# A helical minibinder for the glycine cleavage H protein

A lysine at the tip of a hairpin marks this site: in H proteins of the glycine cleavage system, it carries the lipoyl group. The target here is the H protein of Herpetosiphon aurantiacus, and the binder is a helical chain of 75 residues.

Target sequence: MSNVPHELLYTKEHEWVRIDGNSAVVGITEHAQRELGDVVFVELPDVGKSFEVGEPFGTVESVKAVSEIYAPLSGEITEINNEVVDSPELVNEDPYGEGWLAKFSFTTAPSGLLSAAEYERYINDEANK

Starting binder: DEEEKEEELYFTFVLAFYIYRRMKKALGGDSDSGEDIELFKGYRERFLEARDDEEREEVIEEFARELFRRLLRLR

The predicted pose of the binder on its target:
């Protein structure tokens, strides 16, 4: 069963986003980590790099799959989670907390993000196909 | 399928590291996650730069031997 926190926004690529002013924290969802299996390696960009919405900014590697992580908004990396780089299993253990991946700053308001209800409907629809 | 074989070798490489980390924990070794990750990254780069499956298999074997050597130091 997937936990989908109501206060977050989501992408169809299974990223979650917590927005606070002009800052955003990004990670992968509980659903995504379950599908990936045990994570062994996380690769993240240097602080200061800029990305456009939909551009890959990092990689999560598990015992069975490699998944790119896509920027949910256009912005600049202001922080990466070095704890996840050193202990990739945090992505599995606490995807919405200690398993966060990167922080962005942005000037253009993000658009096209899904509410928790929309994301929950989306992952349920994919499961029933 | 050559791409399928390379992918299988890559996940063999990843699995070796996963097993090592689990065995290290089981043997009571203190996790130095940063050191382990740096070792993984070094061998991963060599795997990705390899020209063919024979070289990829050599990287895996060398990696496995290094991981085994490190486990032996934990007694």
């Amino acid at each position: 069963m997937s936990n989908v926190p109501h206060e977050l926004l989501y992408t169809k690529e299974h990223e979650w986003v917590r927005i606070d002013g002009n800052s955003a924290v990004v990670g992968i969802t509980e659903h995504a980590q379950r599908e990936l299996g045990d994570v062994v390696f996380v690769e993240l960009p240097d602080v200061g790099k800029s990305f456009e919405v939909g551009e890959p900014f990092g990689t999560v590697e598990s015992v069975k799959a490699v998944s790119e992580i896509y920027a949910p908004l256009s912005g600049e990396i202001t922080e990466i989670n070095n704890e996840v780089v050193d202990s990739p299993e945090l992505v599995n253990e606490d995807p919405y907390g200690e398993g966060w991946l990167a922080k962005f700053s942005f000037t253009t308001a993000p658009s096209g993000l899904l509410s928790a209800a929309e994301y929950e409907r989306y992952i349920n629809d994919e499961a029933n196909k | 399928d050559e791409e399928e074989k390379e992918e299988e070798l890559y996940f063999t490489f990843v699995l070796a590291f996963y097993i090592y980390r689990r065995m290290k924990k089981a043997l009571g070794g203190d996790s130095d996650s940063g050191e382990d990750i740096e070792l993984f990254k070094g061998y991963r780069e060599r795997f990705l730069e390899a020209r063919d499956d024979e070289e990829r298999e050599e990287v895996i074997e060398e990696f496995a031997r290094e991981l085994f050597r490190r486990l032996l130091r934990l007694r």

All structures and binding outcomes here are computed, not measured. Initially, binder helix 1 runs past the target's Lys64 hairpin and Val40, while helix 2 covers target Phe41 and reaches Asp86. Each round modifies the incumbent, the best design so far, and is judged against it.

## The hairpin and its flanks

Round 1 makes the replacements Y10H and F11D, which render the modelled binder less sticky. In the incumbent, Tyr10 hydrogen-bonds to target Glu61 and Phe11 lies along target Val63 to Val66. The variant cannot be placed reliably. Aspartate may suit that largely nonpolar stretch poorly, but the pair does not separate the effects.

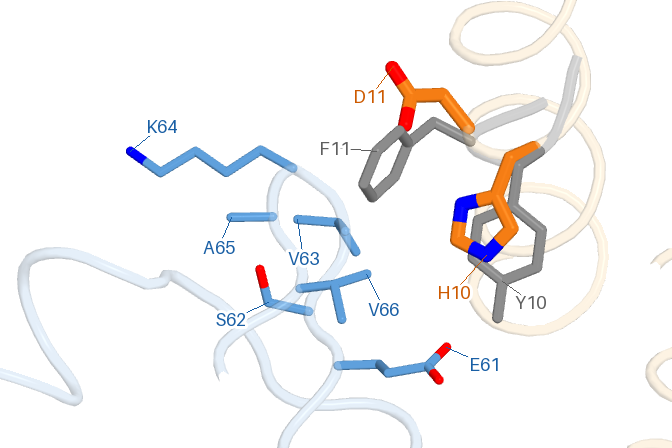
Y10H and F11D on the earlier pose near target Glu61 to Val66, with old side chains gray, new ones orange and target residues blue. In every panel, a dashed line is a polar contact in that particular model; some don't hold up in repeat predictions, and the text doesn't count them.

Round 2 models Y18L with R44V, and they appear to impair binding. Binder Tyr18 hydrogen-bonds to target Asp38 and touches Val40 and Val63; binder Arg44 rests on target Phe41 and forms salt bridges with Glu43 and Glu61. Neither leucine nor valine can supply those polar bonds, and no dependable pose emerges.

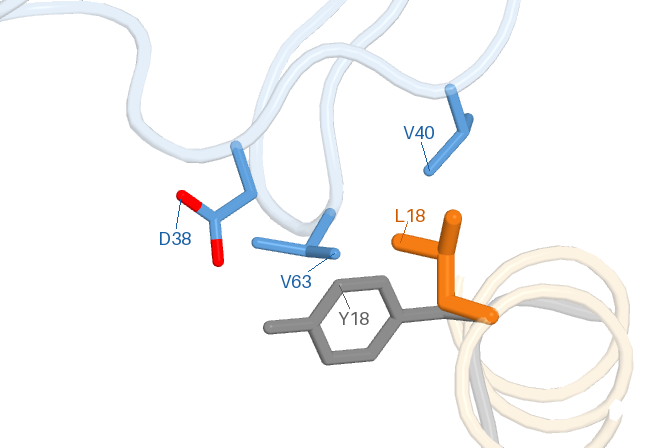
Y18L on the earlier pose, with target Asp38, Val40 and Val63.

In round 3, the binder with F11L and E45R is predicted to match the incumbent, which stays. Leu11 only grazes target Ser62, Lys64 and Ala65, and binder position 45 makes no lasting contact either way. The broader coverage of phenylalanine seems dispensable.

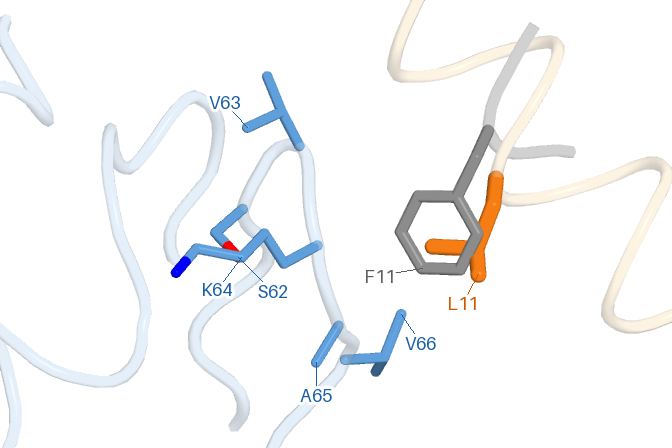
F11L beside target Ser62 to Val66.

Round 4 brings L15N and S33K, which make the modelled binder stickier, and both are kept. Binder Leu15 has no regular partner, whereas Asn15 lies against target Val63 and hydrogen-bonds to its backbone, a plausible source of the gain. Lys33 merely brushes target Asp86, where Ser33 sits closer. Binder Arg21 also gains a bond to that aspartate's backbone, while Arg44 loses its salt bridge to target Glu43.

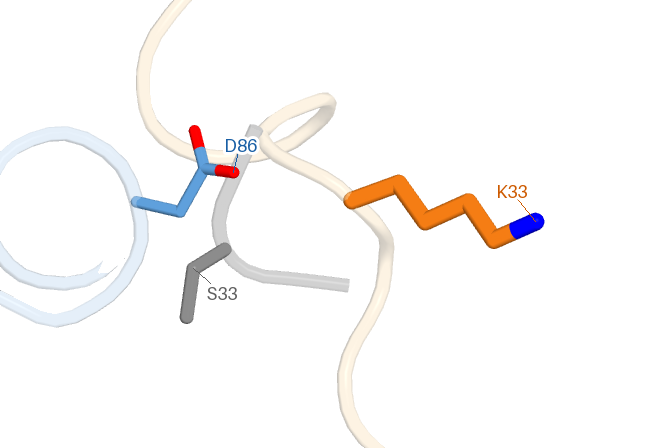
S33K near target Asp86, with the earlier binder laid onto the variant's pose.

## Around target Phe41 and Asp86

Round 5 tests F40Y alone, and it appears to enhance binding. The binder's ring still meets target Phe41, and its added hydroxyl hydrogen-bonds to Glu61, probably explaining the benefit. Binder Tyr10 and Arg44 also settle against target Val66 and Glu61, respectively. Tyr40 joins the incumbent.

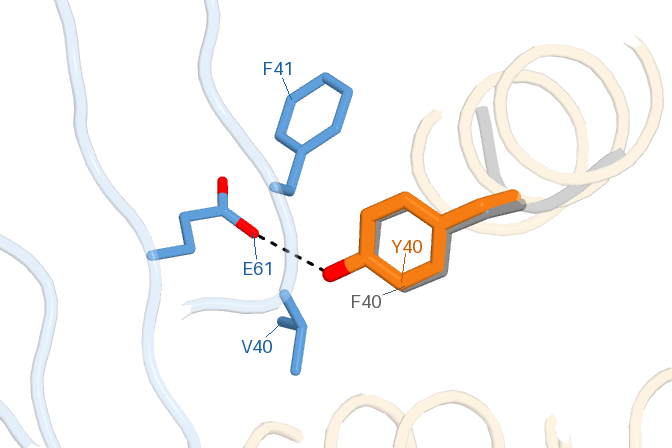
F40Y with target Val40, Phe41 and Glu61.

In round 6, the binder with R21A and Y40N is predicted to fall far short of the incumbent. Its position on the target is uncertain. Binder Arg21 only skims target Asp86, Pro88 and Glu89, so the likelier cost is losing Tyr40, whose ring and reach asparagine lacks.

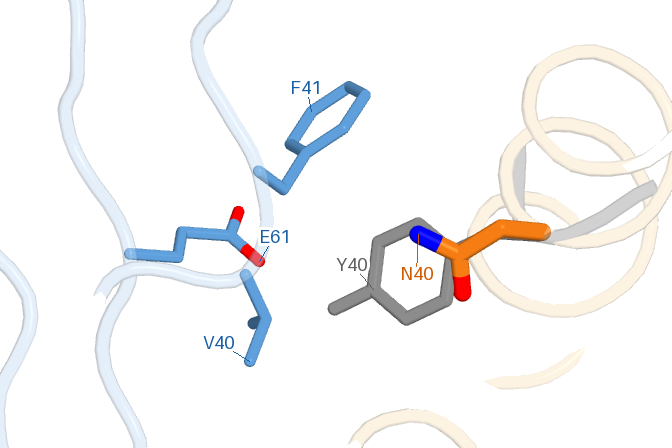
Y40N on the earlier pose, with target Val40, Phe41 and Glu61.

Round 7 introduces I37S, leaving the modelled binder less sticky. Binder Ile37 spans target Phe41, Asp86 and Pro88. Serine trades those contacts for a hydrogen bond to the backbone of target Val85, and binder Tyr10 slips off target Val66. Nonpolar bulk seems worth more here than the new bond.

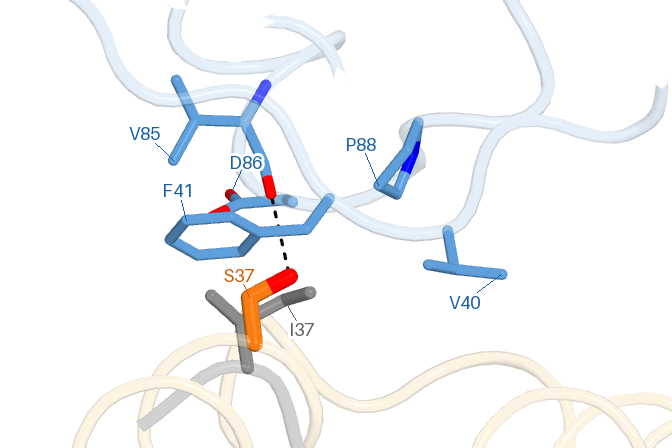
I37S among target Val40, Phe41, Val85, Asp86 and Pro88.

Round 8 models Y18R with Y40F, and they appear to impair binding severely. No reliable pose is found. Phenylalanine at binder position 40 gives up the bond to target Glu61, but earlier designs dock with it, which casts suspicion on Arg18. Although arginine could pair with target Asp38, it may replace the ring poorly against Val40 and Val63.

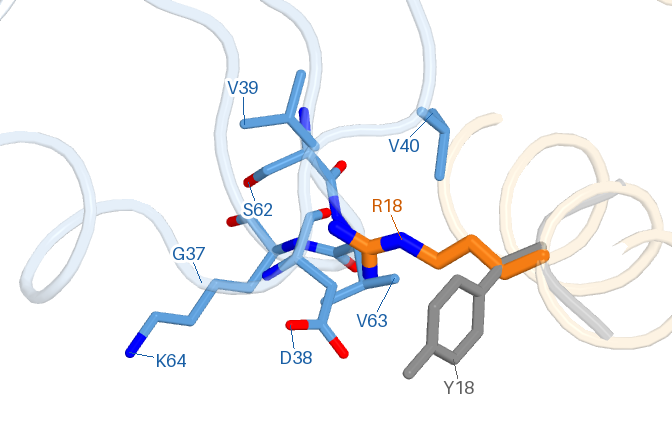
Y18R on the earlier pose, with target Gly37 to Val40 and Ser62 to Lys64.

In round 9, the binder with K33I is predicted to underperform the incumbent by a wide margin. Binder Lys33, by now hydrogen-bonded to target Ser87, gives way to an isoleucine pressed against Asp86, and binder Ile37 loses target Pro88. A branched, nonpolar group beside that carboxylate may disturb the local fit.

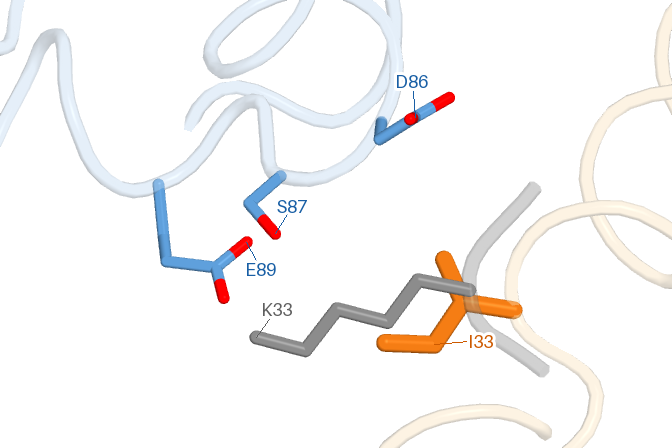
K33I beside target Asp86, Ser87 and Glu89.

## The periphery and the hairpin face

Round 10 makes L72R, which leaves the modelled binder about as sticky as before and is not kept. Neither side chain at this position in binder helix 3 engages the target consistently.

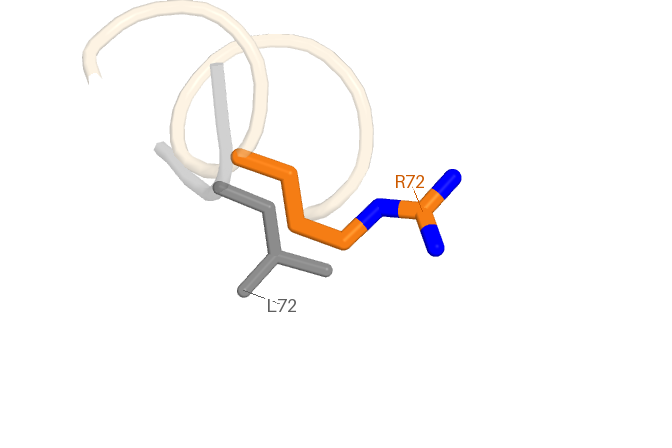
L72R, with no target residue close enough to draw.

Round 11 models K5R with F11L, and they appear to enhance binding; both carry forward. Binder position 5 stays clear of the target, and Leu11 retains target Lys64 and Ala65 but not Val63. Binder Tyr10 and Val14 close in on target Glu61, while Ile37 leaves Asp86 and Pro88. These mixed shifts do not clearly explain the gain, particularly as F11L belongs to a neutral pair in round 3.

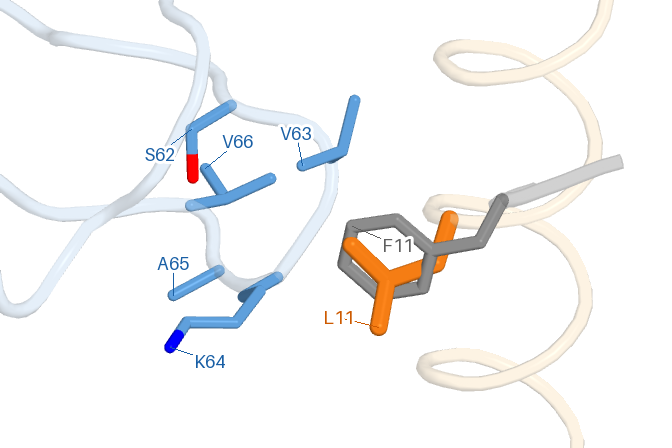
F11L along target Ser62 to Val66.

In round 12, the binder with Y10H and G34K is predicted to outbind the incumbent and takes its place. His10 preserves the hydrogen bond to target Glu61 and the contact with Val66. Lys34, like the glycine before it, only brushes target Asp86, though its charge suits that acidic area. Binder Val14, Ile37 and Tyr40 gain contact with target Ser62, Pro88 and Val40, respectively. Neither replacement earns sole credit, but tolerance of His10 points toward Asp11 as the trouble in round 1.

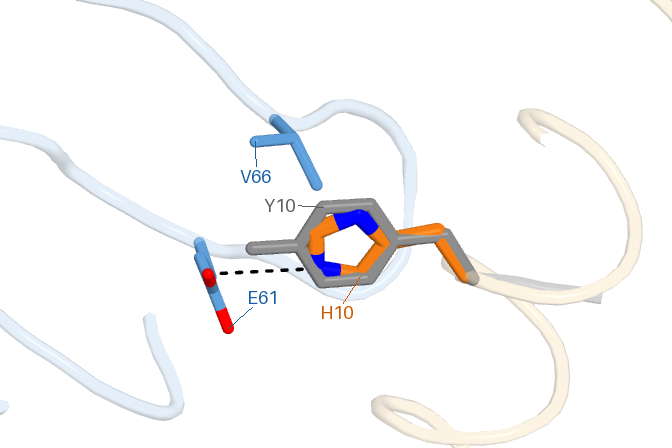
Y10H with target Glu61 and Val66.

## The acidic rim and the central strands

Round 13 introduces K33F, rendering the modelled binder no more or less sticky, so lysine stays. Phe33 abandons the hydrogen bond to target Ser87 and a salt bridge to Glu89, and binder Tyr40 loses target Val40. Binder Arg21 picks up Glu89, perhaps compensating. Unlike Ile33, the ring does not settle against the target, so losing lysine need not itself be costly.

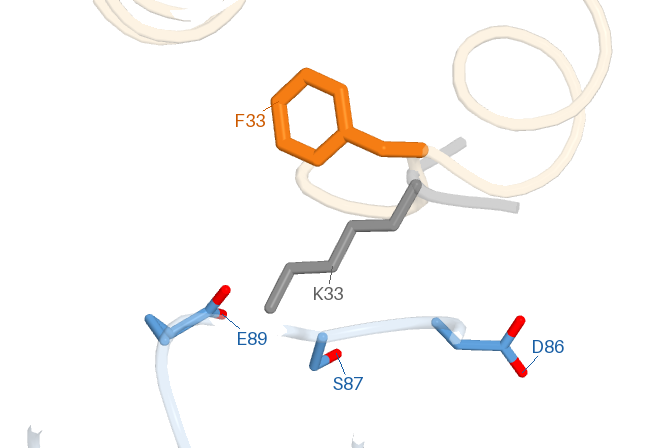
K33F near target Asp86, Ser87 and Glu89.

Round 14 models F17P with R44K, and they appear to impair binding greatly. The variant has no trustworthy pose. Binder Phe17 touches target Val40, and proline there probably distorts helix 1. Lysine keeps the charge of binder Arg44 but lacks the flat guanidinium that can lie against target Phe41 while bridging Glu43 and Glu61. Either could be responsible.

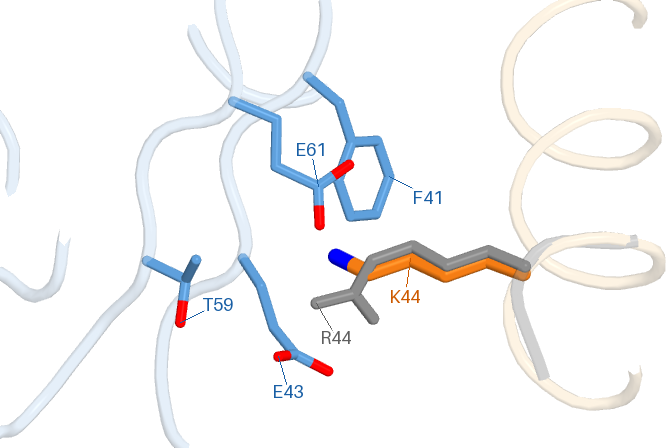
R44K on the earlier pose, with target Phe41, Glu43, Thr59 and Glu61.

In round 15, the binder with Y40I and R44K is predicted to trail the incumbent badly. Again the placement is unresolved. Binder Tyr40 and Arg44 both engage target Phe41 and Glu61, so changing them together may undo a shared anchor.

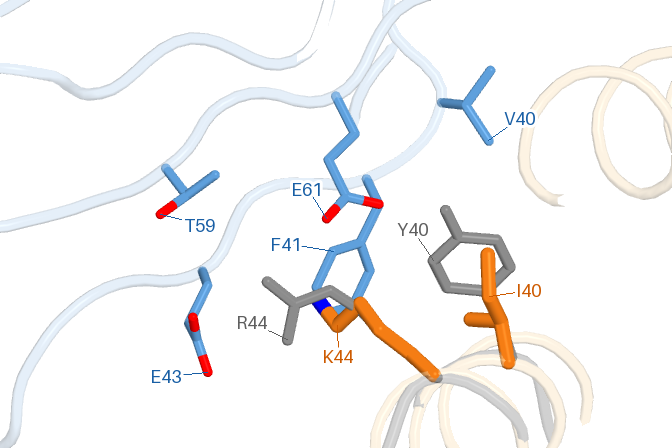
Y40I and R44K on the earlier pose, with target Val40, Phe41, Glu43, Thr59 and Glu61.

Round 16 brings N15H and R44H, making the modelled binder far less sticky. His15 retains the backbone bond to target Val63. His44 still touches target Phe41 and hydrogen-bonds to Glu61, but the salt bridges to Glu43 and Glu61 vanish, as does binder Val14's contact with Glu61. Lost charge pairing is the likeliest cause, since histidine is short and mostly neutral.

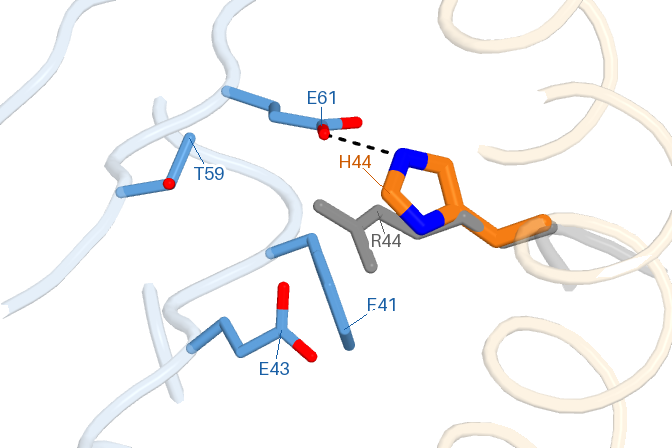
R44H with target Phe41, Glu43, Thr59 and Glu61.

Round 17 models Y40V with R44N, and they appear to impair binding sharply. No convincing pose results. Valine has neither ring nor hydroxyl, and asparagine has no charge, so the binder presumably loses much of its hold on target Phe41, Glu43 and Glu61.

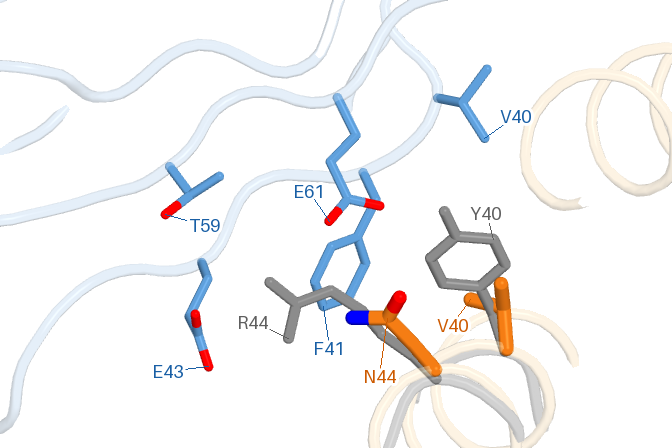
Y40V and R44N on the earlier pose, with target Val40, Phe41, Glu43, Thr59 and Glu61.

## Around target Val40

In round 18, the binder with F17Q and R21W is predicted to outbind the incumbent, and both replacements are adopted. Gln17 maintains the contact with target Val40. Binder Arg21 has no lasting partner in the incumbent, whereas Trp21 also reaches that valine, and Lys34 settles against target Asp86. Extra nonpolar cover from the indole may help, though it is not tested alone.

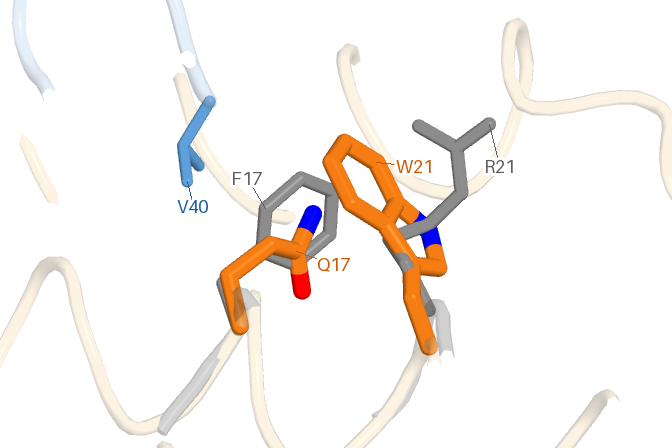
F17Q and R21W beside target Val40.

Round 19 makes Q17W and Y40W, rendering the modelled binder much less sticky. The variant cannot be positioned with confidence. Binder Gln17 and Tyr40 both border target Val40, as does Trp21, so more indoles may crowd that spot. Trp40 also lacks the hydroxyl that bonds to target Glu61.

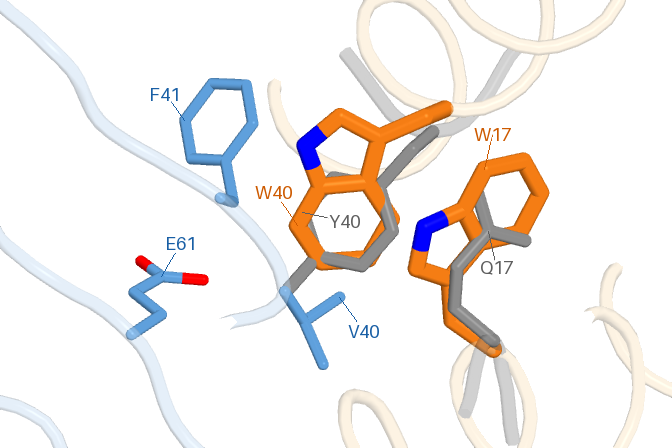
Q17W and Y40W on the earlier pose, with target Val40, Phe41 and Glu61.

## What the site asks of a binder

The best design comes from round 18 and carries K5R, Y10H, F11L, L15N, F17Q, R21W, S33K, G34K and F40Y. It is predicted to bind far better than the start, with a confidently modelled interface.

Final binder: DEEEREEELHLTFVNAQYIYWRMKKALGGDSDKKEDIELYKGYRERFLEARDDEEREEVIEEFARELFRRLLRLR

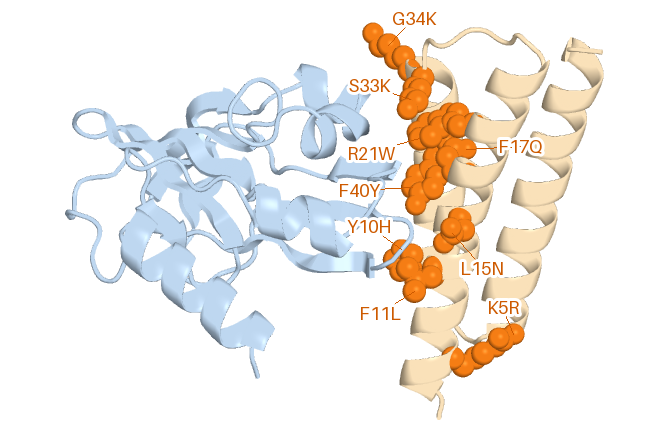
The final complex, with the target pale blue, the binder pale orange and side chains that differ from the start as orange spheres.

The predictions favor a nonpolar core over target Val40 and Phe41, edged by polar partners for the nearby carboxylates. On binder helix 2, that means tyrosine at 40 to join target Phe41 and Glu61, and isoleucine at 37 against Phe41 and Pro88, both supported by single replacements. Arginine at 44 serves target Glu43 and Glu61; every variant lacking it fares worse, though always with another change. Lysines at binder positions 33 and 34 suit the acidic rim.

On helix 1, the models favor tyrosine at 18 for target Asp38, histidine or tyrosine at 10 for Glu61, and asparagine at 15 for the Val63 backbone. Leucine or phenylalanine at 11 fits the hairpin, while binder Val14, Gln17 and Trp21 cover target Val40.

The predictions argue against isoleucine at binder position 33 and serine at 37. On the weaker evidence of paired replacements, they also disfavor aspartate at 11, proline at 17, leucine or arginine at 18, and small residues or tryptophan at 40.